Shaping a minibinder against RaiA

The binder covers a face of the beta sheet of RaiA, a ribosome-associated translation inhibitor from the Bacteroidota/Chlorobiota group, and reaches the adjoining loops and a helix. This surface mixes aromatic, polar and charged side chains.

The target sequence is: MQHTDHISGIKINIEAVDITIGDDVKDTIRKVITRLSRFYDRIEWADIYLEDKKEKSTKQKQVSIRLGIPGKDPFASEYGDDFHALLTDVEDKLQKQLERR

The 80-residue starting binder is: MISFDEFLQRAFEEGLRYLEENGTTDSRAAAREAIEYVLRENGGFDFSKFEAGGLEPGETEDYAFVYVVFKLREALRRAA

The predicted pose of the binder on its target:
């Protein structure tokens, strides 16, 4: 699934490979980006990659996010079994990178 | 040895060639093939040697893949 949206003036690009993400995951994505934007006000865009390798028995899900800010692009990637938890873990990693800016 | 920024640019350019030559819009497949191609041309390019602004060594490969996928998506959108 490919989706482009805007949250607080931030362009959000979602690539969801061979899955349909539900409204609950989309809502979590919106909350993550909103929280990051309140923490750092110069985020211009976010590329959000979600994948579910259903053939695997563990750590089958991946969430990776790349943020567009002036300078380098913060990035974090996590693997696990729950998109909500992975989004929160990636948010934490990104926030730490934004703090060093 | 090429820089990580140069690696990314070459992988993006190769991904564009893949899309055109195969008549496809599958950016994921193009990104994987393009990165693999550029790695082969650069002696098995070692991602562990790059430190990219707080990335852990294992995250550099994921960064490259996601970068190329979304750059190819952007290019496809502009061409449409």
């Amino acid at each position: 699934m490919q989706h482009t949206d805007h949250i607080s003036g931030i362009k959000i690009n979602i690539e969801a490979v061979d899955i349909t993400i539900g409204d609950d995951v989309k809502d979590t994505i919106r909350k993550v980006i909103t929280r990051l934007s309140r923490f750092y006000d110069r985020i211009e865009w976010a590329d959000i990659y979600l994948e579910d390798k259903k053939e695997k028995s563990t750590k089958q899900k991946q969430v990776s996010i790349r943020l567009g800010i002036p300078g380098k692009d913060p990035f974090a990637s996590e693997y696990g079994d729950d998109f909500h938890a992975l989004l929160t873990d990636v948010e934490d990693k990104l926030q730490k990178q934004l703090e060093r800016r | 040895m090429i820089s990580f920024d140069e690696f990314l640019q070459r992988a993006f350019e190769e991904g564009l060639r893949y899309l055109e030559e195969n008549g496809t819009t599958d950016s994921r497949a193009a990104a994987r093939e393009a990165i693999e191609y550029v790695l082969r041309e650069n002696g098995g390019f070692d991602f562990s040697k790059f430190e990219a602004g707080g990335l852990e060594p294992g995250e550099t490969e994921d960064y490259a893949f996601v970068y190329v996928v979304f750059k190819l998506r952007e290019a496809l959108r502009r061409a449409a």

All structures and outcomes here come from a structure prediction model, not from measurement, and real binding may differ.

How does D62S/Y63F/Y67F, in the binder's third helix, compare with the start? It underperforms in silico. Both phenylalanines keep the tyrosines' packing against target R66. Serine keeps the aspartate's hydrogen bond to target Y79 but loses target S77, a plausible cost, though the changes are not separated.

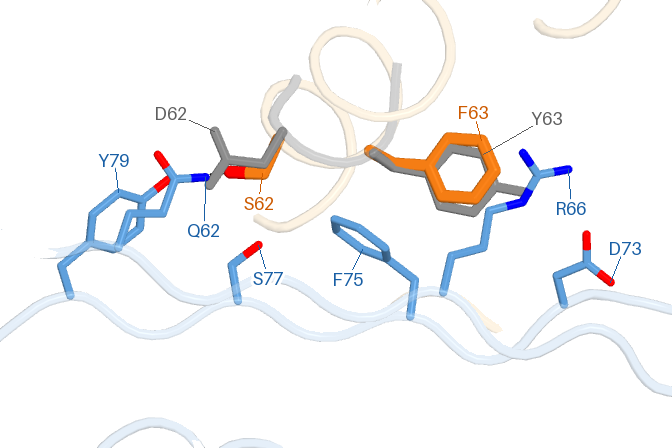
D62S and Y63F near target R66, F75, S77 and Y79, with old side chains gray, new ones orange and target residues blue. Here and below, any dashes link polar atoms that lie close in one sampled model; some don't hold up in repeat predictions, and the text doesn't count them.

What does G53L/R77F do? Predicted binding is about the same. Loop position 53 only grazes target K72 either way. Phenylalanine at 77 removes a positive charge near target K11 but finds no lasting contact.

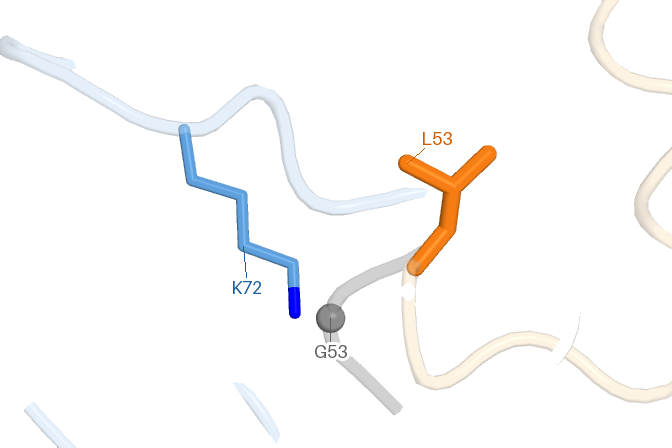
G53L beside target K72.

How does R28E/Y63F fare? It underperforms badly in silico. R28, in the binder's second helix, lies against target V17 and pairs with target E51, which glutamate could repel. The model cannot place this variant reliably, however, so the cause is uncertain.

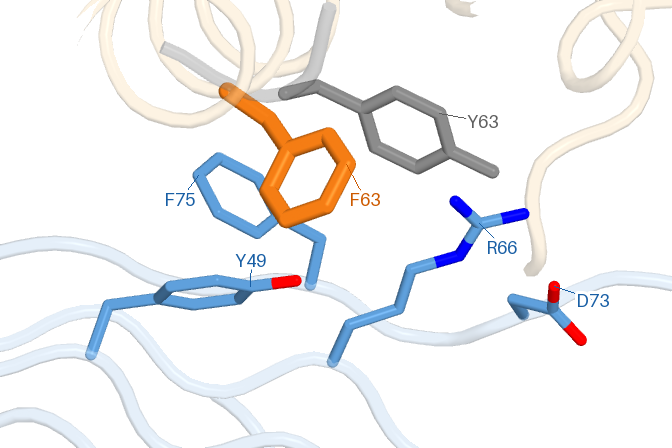
Y63F among target Y49, R66, D73 and F75.

What follows from R28L/Y63H/F70V? The variant is about level with the start in silico. Leucine keeps target V17 without the salt bridge, histidine hydrogen-bonds to target R66, and valine shrinks a broad footprint on the sheet to target E15. New packing by binder V66 and V69 may offset the losses.

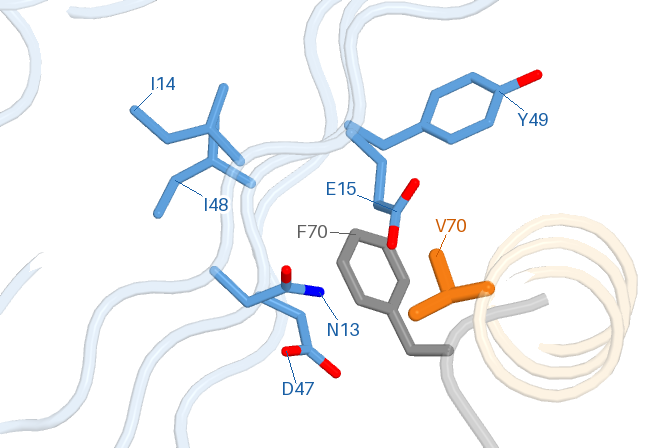
F70V over target N13, E15, D47, I48 and Y49.

And L55I/E59N/Y63E? It is predicted to impair binding severely. The binder's loop loses its hold on target F75 and its salt bridge to target K93, while position 63 leaves target R66. The pose shifts and binder D62 parts from target S77, suggesting that these contacts position the binder together.

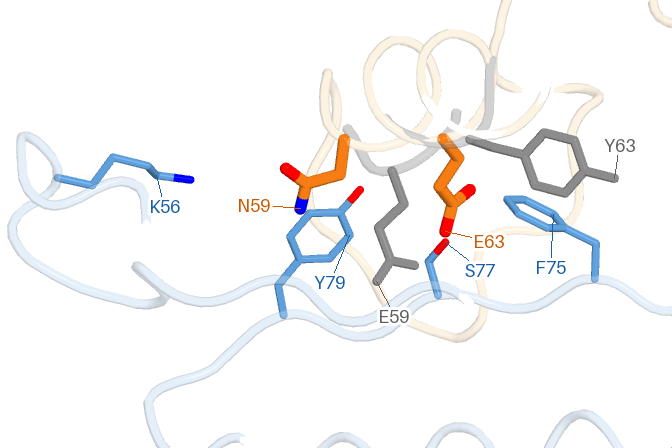
Y63E and E59N near target F75, S77 and Y79, with the old binder laid onto the new pose.

What is the effect of V69S/F70Y in the third helix? The pair underperforms by a wide margin in silico, with no dependable pose. Binder V69 only brushes target E15, whereas binder F70 lies across target N13, E15, D47, I48 and Y49. An added hydroxyl may fit poorly there, or serine may weaken the helix.

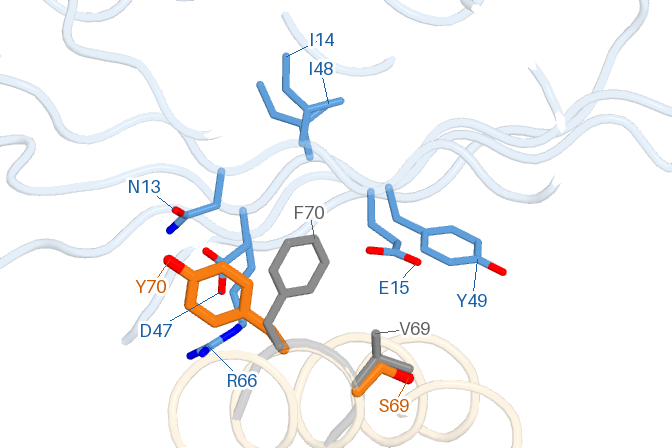
F70Y and V69S laid onto the earlier pose, near target N13, E15, D47 and Y49.

Where does G53D/D62S/V66R land? It is predicted to impair binding greatly, and no reliable placement emerges. Binder V66 sits against target Y49 and F75, where a long, charged arginine probably fits poorly. Replacing binder D62 may add to the cost.

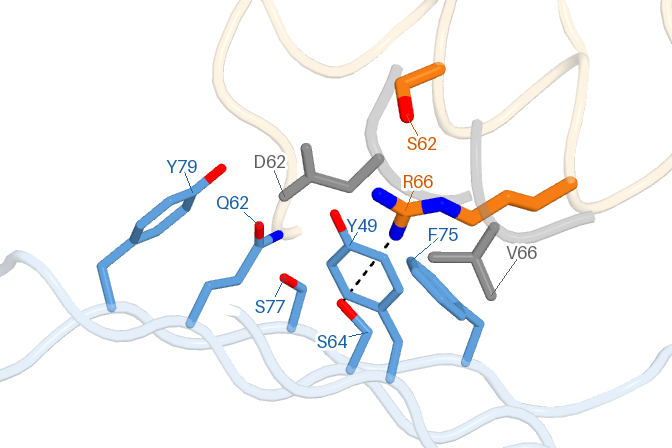
V66R and D62S near target Y49, F75, S77 and Y79.

How does R28W/A52Q perform? It roughly matches the start in silico. Tryptophan keeps target V17 and trades the salt bridge for packing and a hydrogen bond with target Y49, while glutamine bonds to target K72. The exchange appears even.

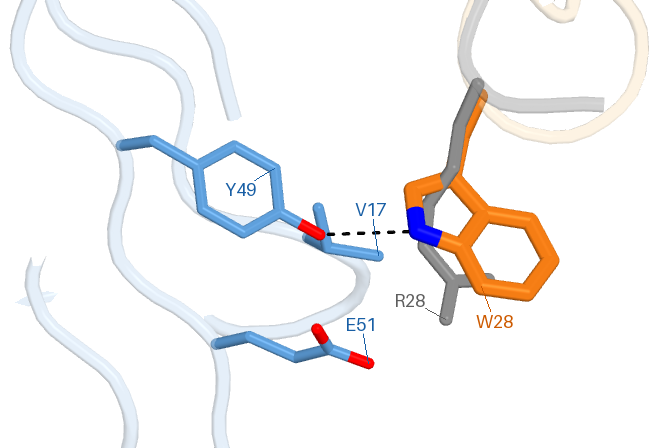
R28W beside target V17, Y49 and E51.

What happens with G54D/Y63I? It underperforms heavily in silico. The loop aspartate reaches target Q97 and pairs with target R100, but isoleucine keeps only target F75, losing target R66, and the pose shifts. A branched side chain may be a poor substitute for a flat ring at 63.

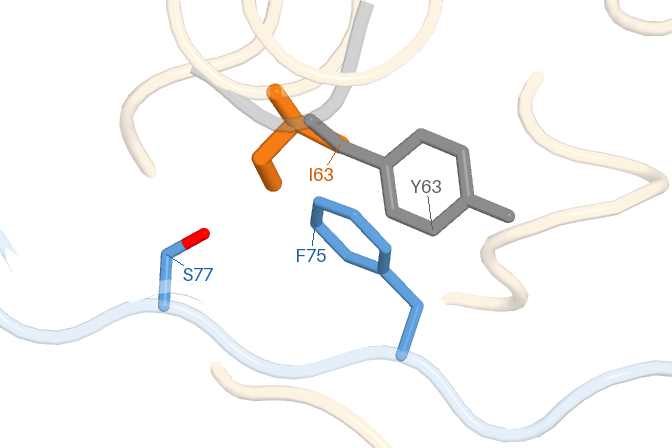
Y63I near target F75 and S77, with the old binder laid onto the new pose.

How does R32K/E59A/F70Y compare? This variant is predicted to impair binding sharply. Position 32 stays out of steady contact. Alanine loses the salt bridge to target K93, though binder E56 takes it over. Tyrosine bonds to the backbone of target N13 and I48 but leaves target Y49. This variant and V69S/F70Y both fare poorly, which casts suspicion on the hydroxyl without isolating it.

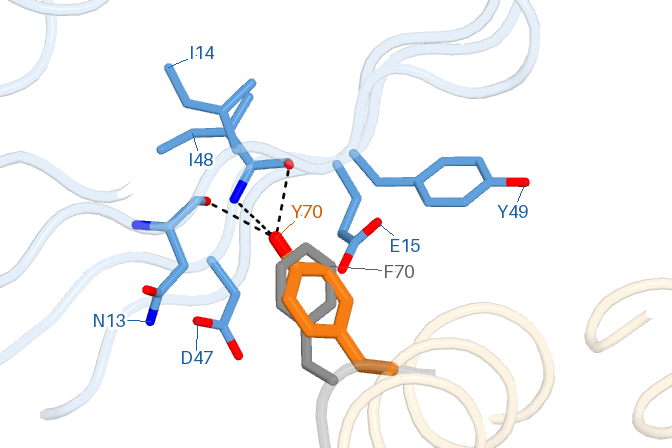
F70Y over target N13, E15, D47, I48 and Y49.

What about R28I/L55W? Predicted binding hardly moves. Isoleucine retains target V17, and tryptophan stays on target F75 while bonding to the backbone of target D73. That gain may be balanced by the lost salt bridge to target E51.

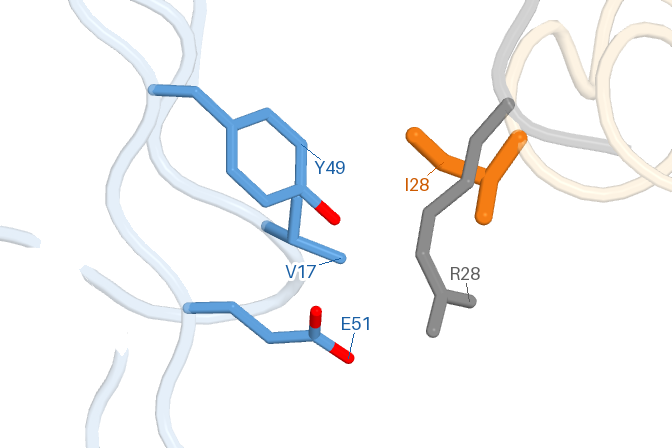
R28I beside target V17, Y49 and E51.

What does G54D/L55A do in the loop? It outperforms the start in silico and becomes the best design so far. Where glycine makes little contact, aspartate meets target Q97, pairs with target R101 and forms a backbone-to-backbone hydrogen bond with target D73. Alanine still touches target F75, and binder Y63 gains a bond to target D73. The smaller side chain at 55 may let the loop settle closer.

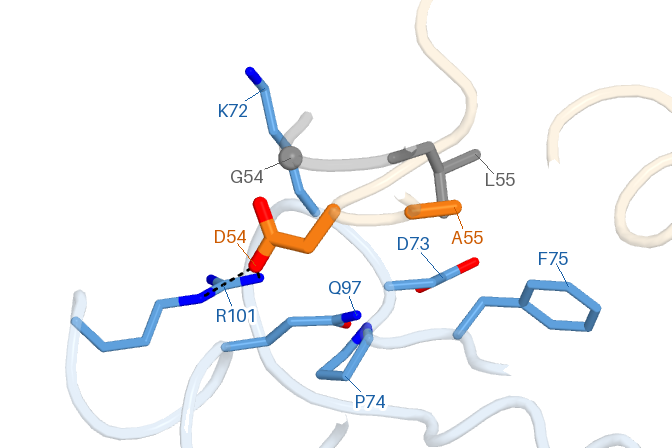
G54D and L55A near target D73, F75, Q97 and R101, with the old binder laid onto the new pose.

How does adding G43P/R77E turn out? It is predicted to improve binding, and both changes are carried forward. Neither new residue holds a steady contact, although binder E56 gains a salt bridge to target K93. Glutamate may relieve repulsion from target K11, and proline may stiffen its loop. Since the variant with R77F also removes that charge without benefit, charge removal alone is an incomplete explanation.

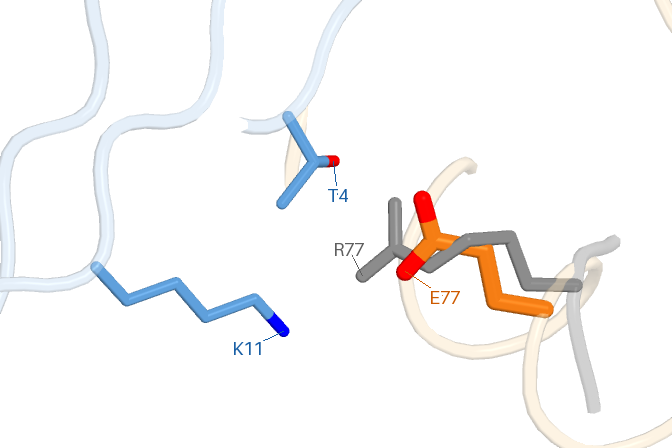
R77E near target T4 and K11.

What comes of R28E/D54L/F65L? It outperforms the best design so far in silico and replaces it. Leucine at 54 gives up the salt bridge but keeps the backbone bonds and adds packing against target K72, D73 and P74. Binder L65 largely withdraws from target Y49, which binder E28 now touches. E28 sits near the like-charged target E51, but binder R32 now pairs with that residue and bonds to target Y49, perhaps making the glutamate tolerable.

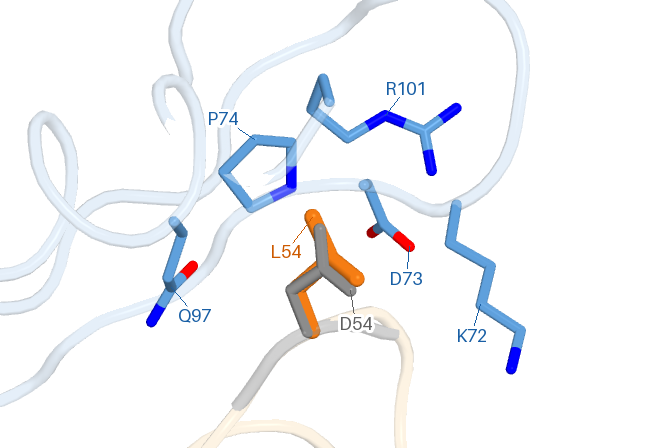
D54L among target K72, D73, P74, Q97 and R101.

Where does T25D/G53R/D62L stand? It greatly underperforms the best design so far in silico. Positions 25 and 53 make little contact before or after. Leucine touches target Q62 and F75 but cannot reproduce the aspartate's hydrogen bonds to target S77 and Y79, and binder L54 loses its backbone bond to target D73. Losing the polar anchor at binder position 62 is a plausible cause.

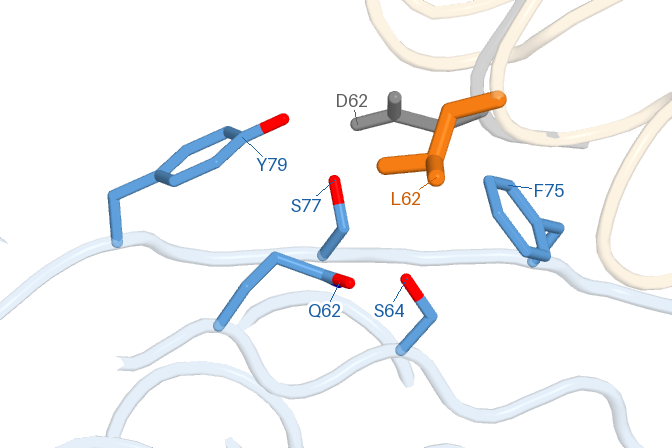
D62L near target Q62, F75, S77 and Y79.

How does S27L/L54D fare? Predicted binding is essentially unchanged, so neither change is kept. Position 27 only skims the target. Aspartate at 54 regains the salt bridge to target R101 at the expense of leucine's wider packing. The backbone bonds survive with either residue and may matter more than the side chain.

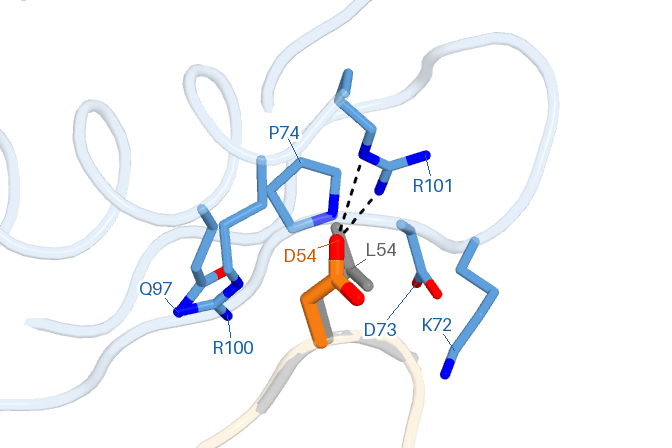
L54D among target K72, D73, P74, Q97 and R101.

What is the result of V69K/R73S? It is predicted to impair binding severely. In the best design so far, binder R73 bonds to target T4 and the backbone of target H3 and I14, and pairs with target E15. Serine keeps none of this. Lysine at 69 leaves target E15 for target E51 and Q62, and the pose shifts. Either the lost anchor or the new attraction could move the binder.

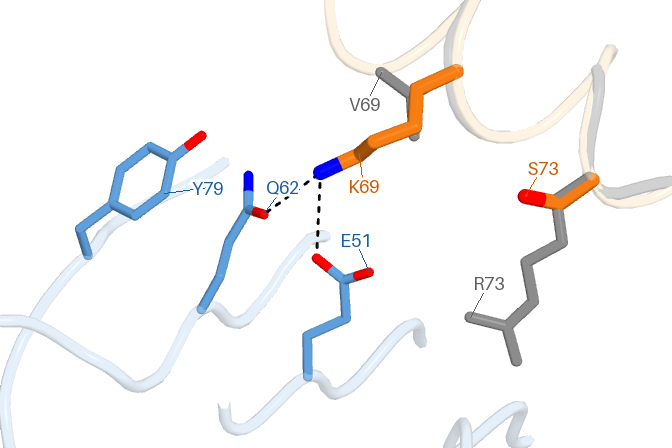
R73S and V69K with target E51, Q62 and Y79, the old binder laid onto the new pose.

And Y63F/V68L? The variant roughly ties in silico and is not kept. Phenylalanine loses target D73 but stays against target R66 and F75, so the ring seems to matter more than its hydroxyl. Position 68 makes no lasting contact. Binder E28 and F63 are tolerated together here, though not in the starting design, a difference the contacts do not explain.

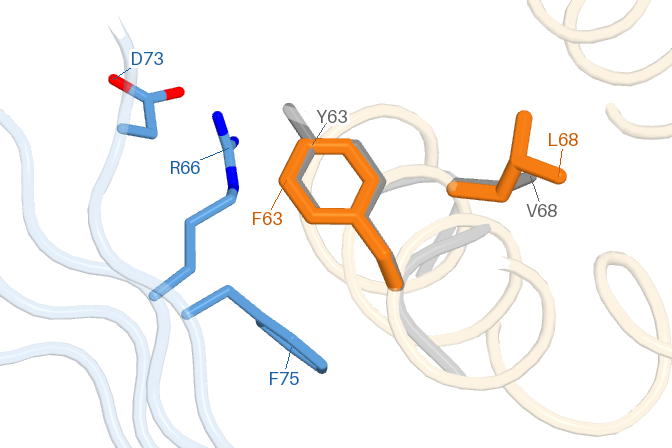
Y63F and V68L with target R66, D73 and F75.

The best design overall carries R28E/G43P/G54L/L55A/F65L/R77E and far outperforms the start in silico, with a confidently predicted interface. Its sequence is: MISFDEFLQRAFEEGLRYLEENGTTDSEAAAREAIEYVLRENPGFDFSKFEAGLAEPGETEDYALVYVVFKLREALERAA

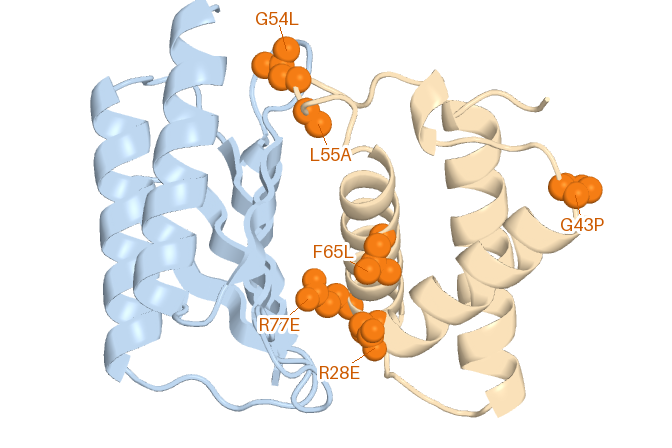
The final complex, with the target pale blue, the binder pale orange and side chains that differ from the start as orange spheres.

Every variant combines changes, so the preference at any one position remains an inference. Against RaiA, the predictions favor an interface carried by the binder's third helix. They favor aspartate at 62 for target S77 and Y79, a ring at 63 against target R66 and F75, a compact valine at 66 on target Y49 and F75, and arginine at 73 near target E15. Phenylalanine at 70 spreads across the sheet, though valine is tolerated in one combination.

In the binder's loop, they favor leucine or aspartate at 54 with alanine at 55, allowing a backbone bond to target D73, and they retain glutamate at 59 for target K93. Glutamate at 77 is favored together with proline at 43, while position 28 accepts varied side chains against target V17. The predictions argue against serine or leucine at 62, isoleucine or glutamate at 63, arginine at 66, serine or lysine at 69, tyrosine at 70, and loss of binder E59 or R73.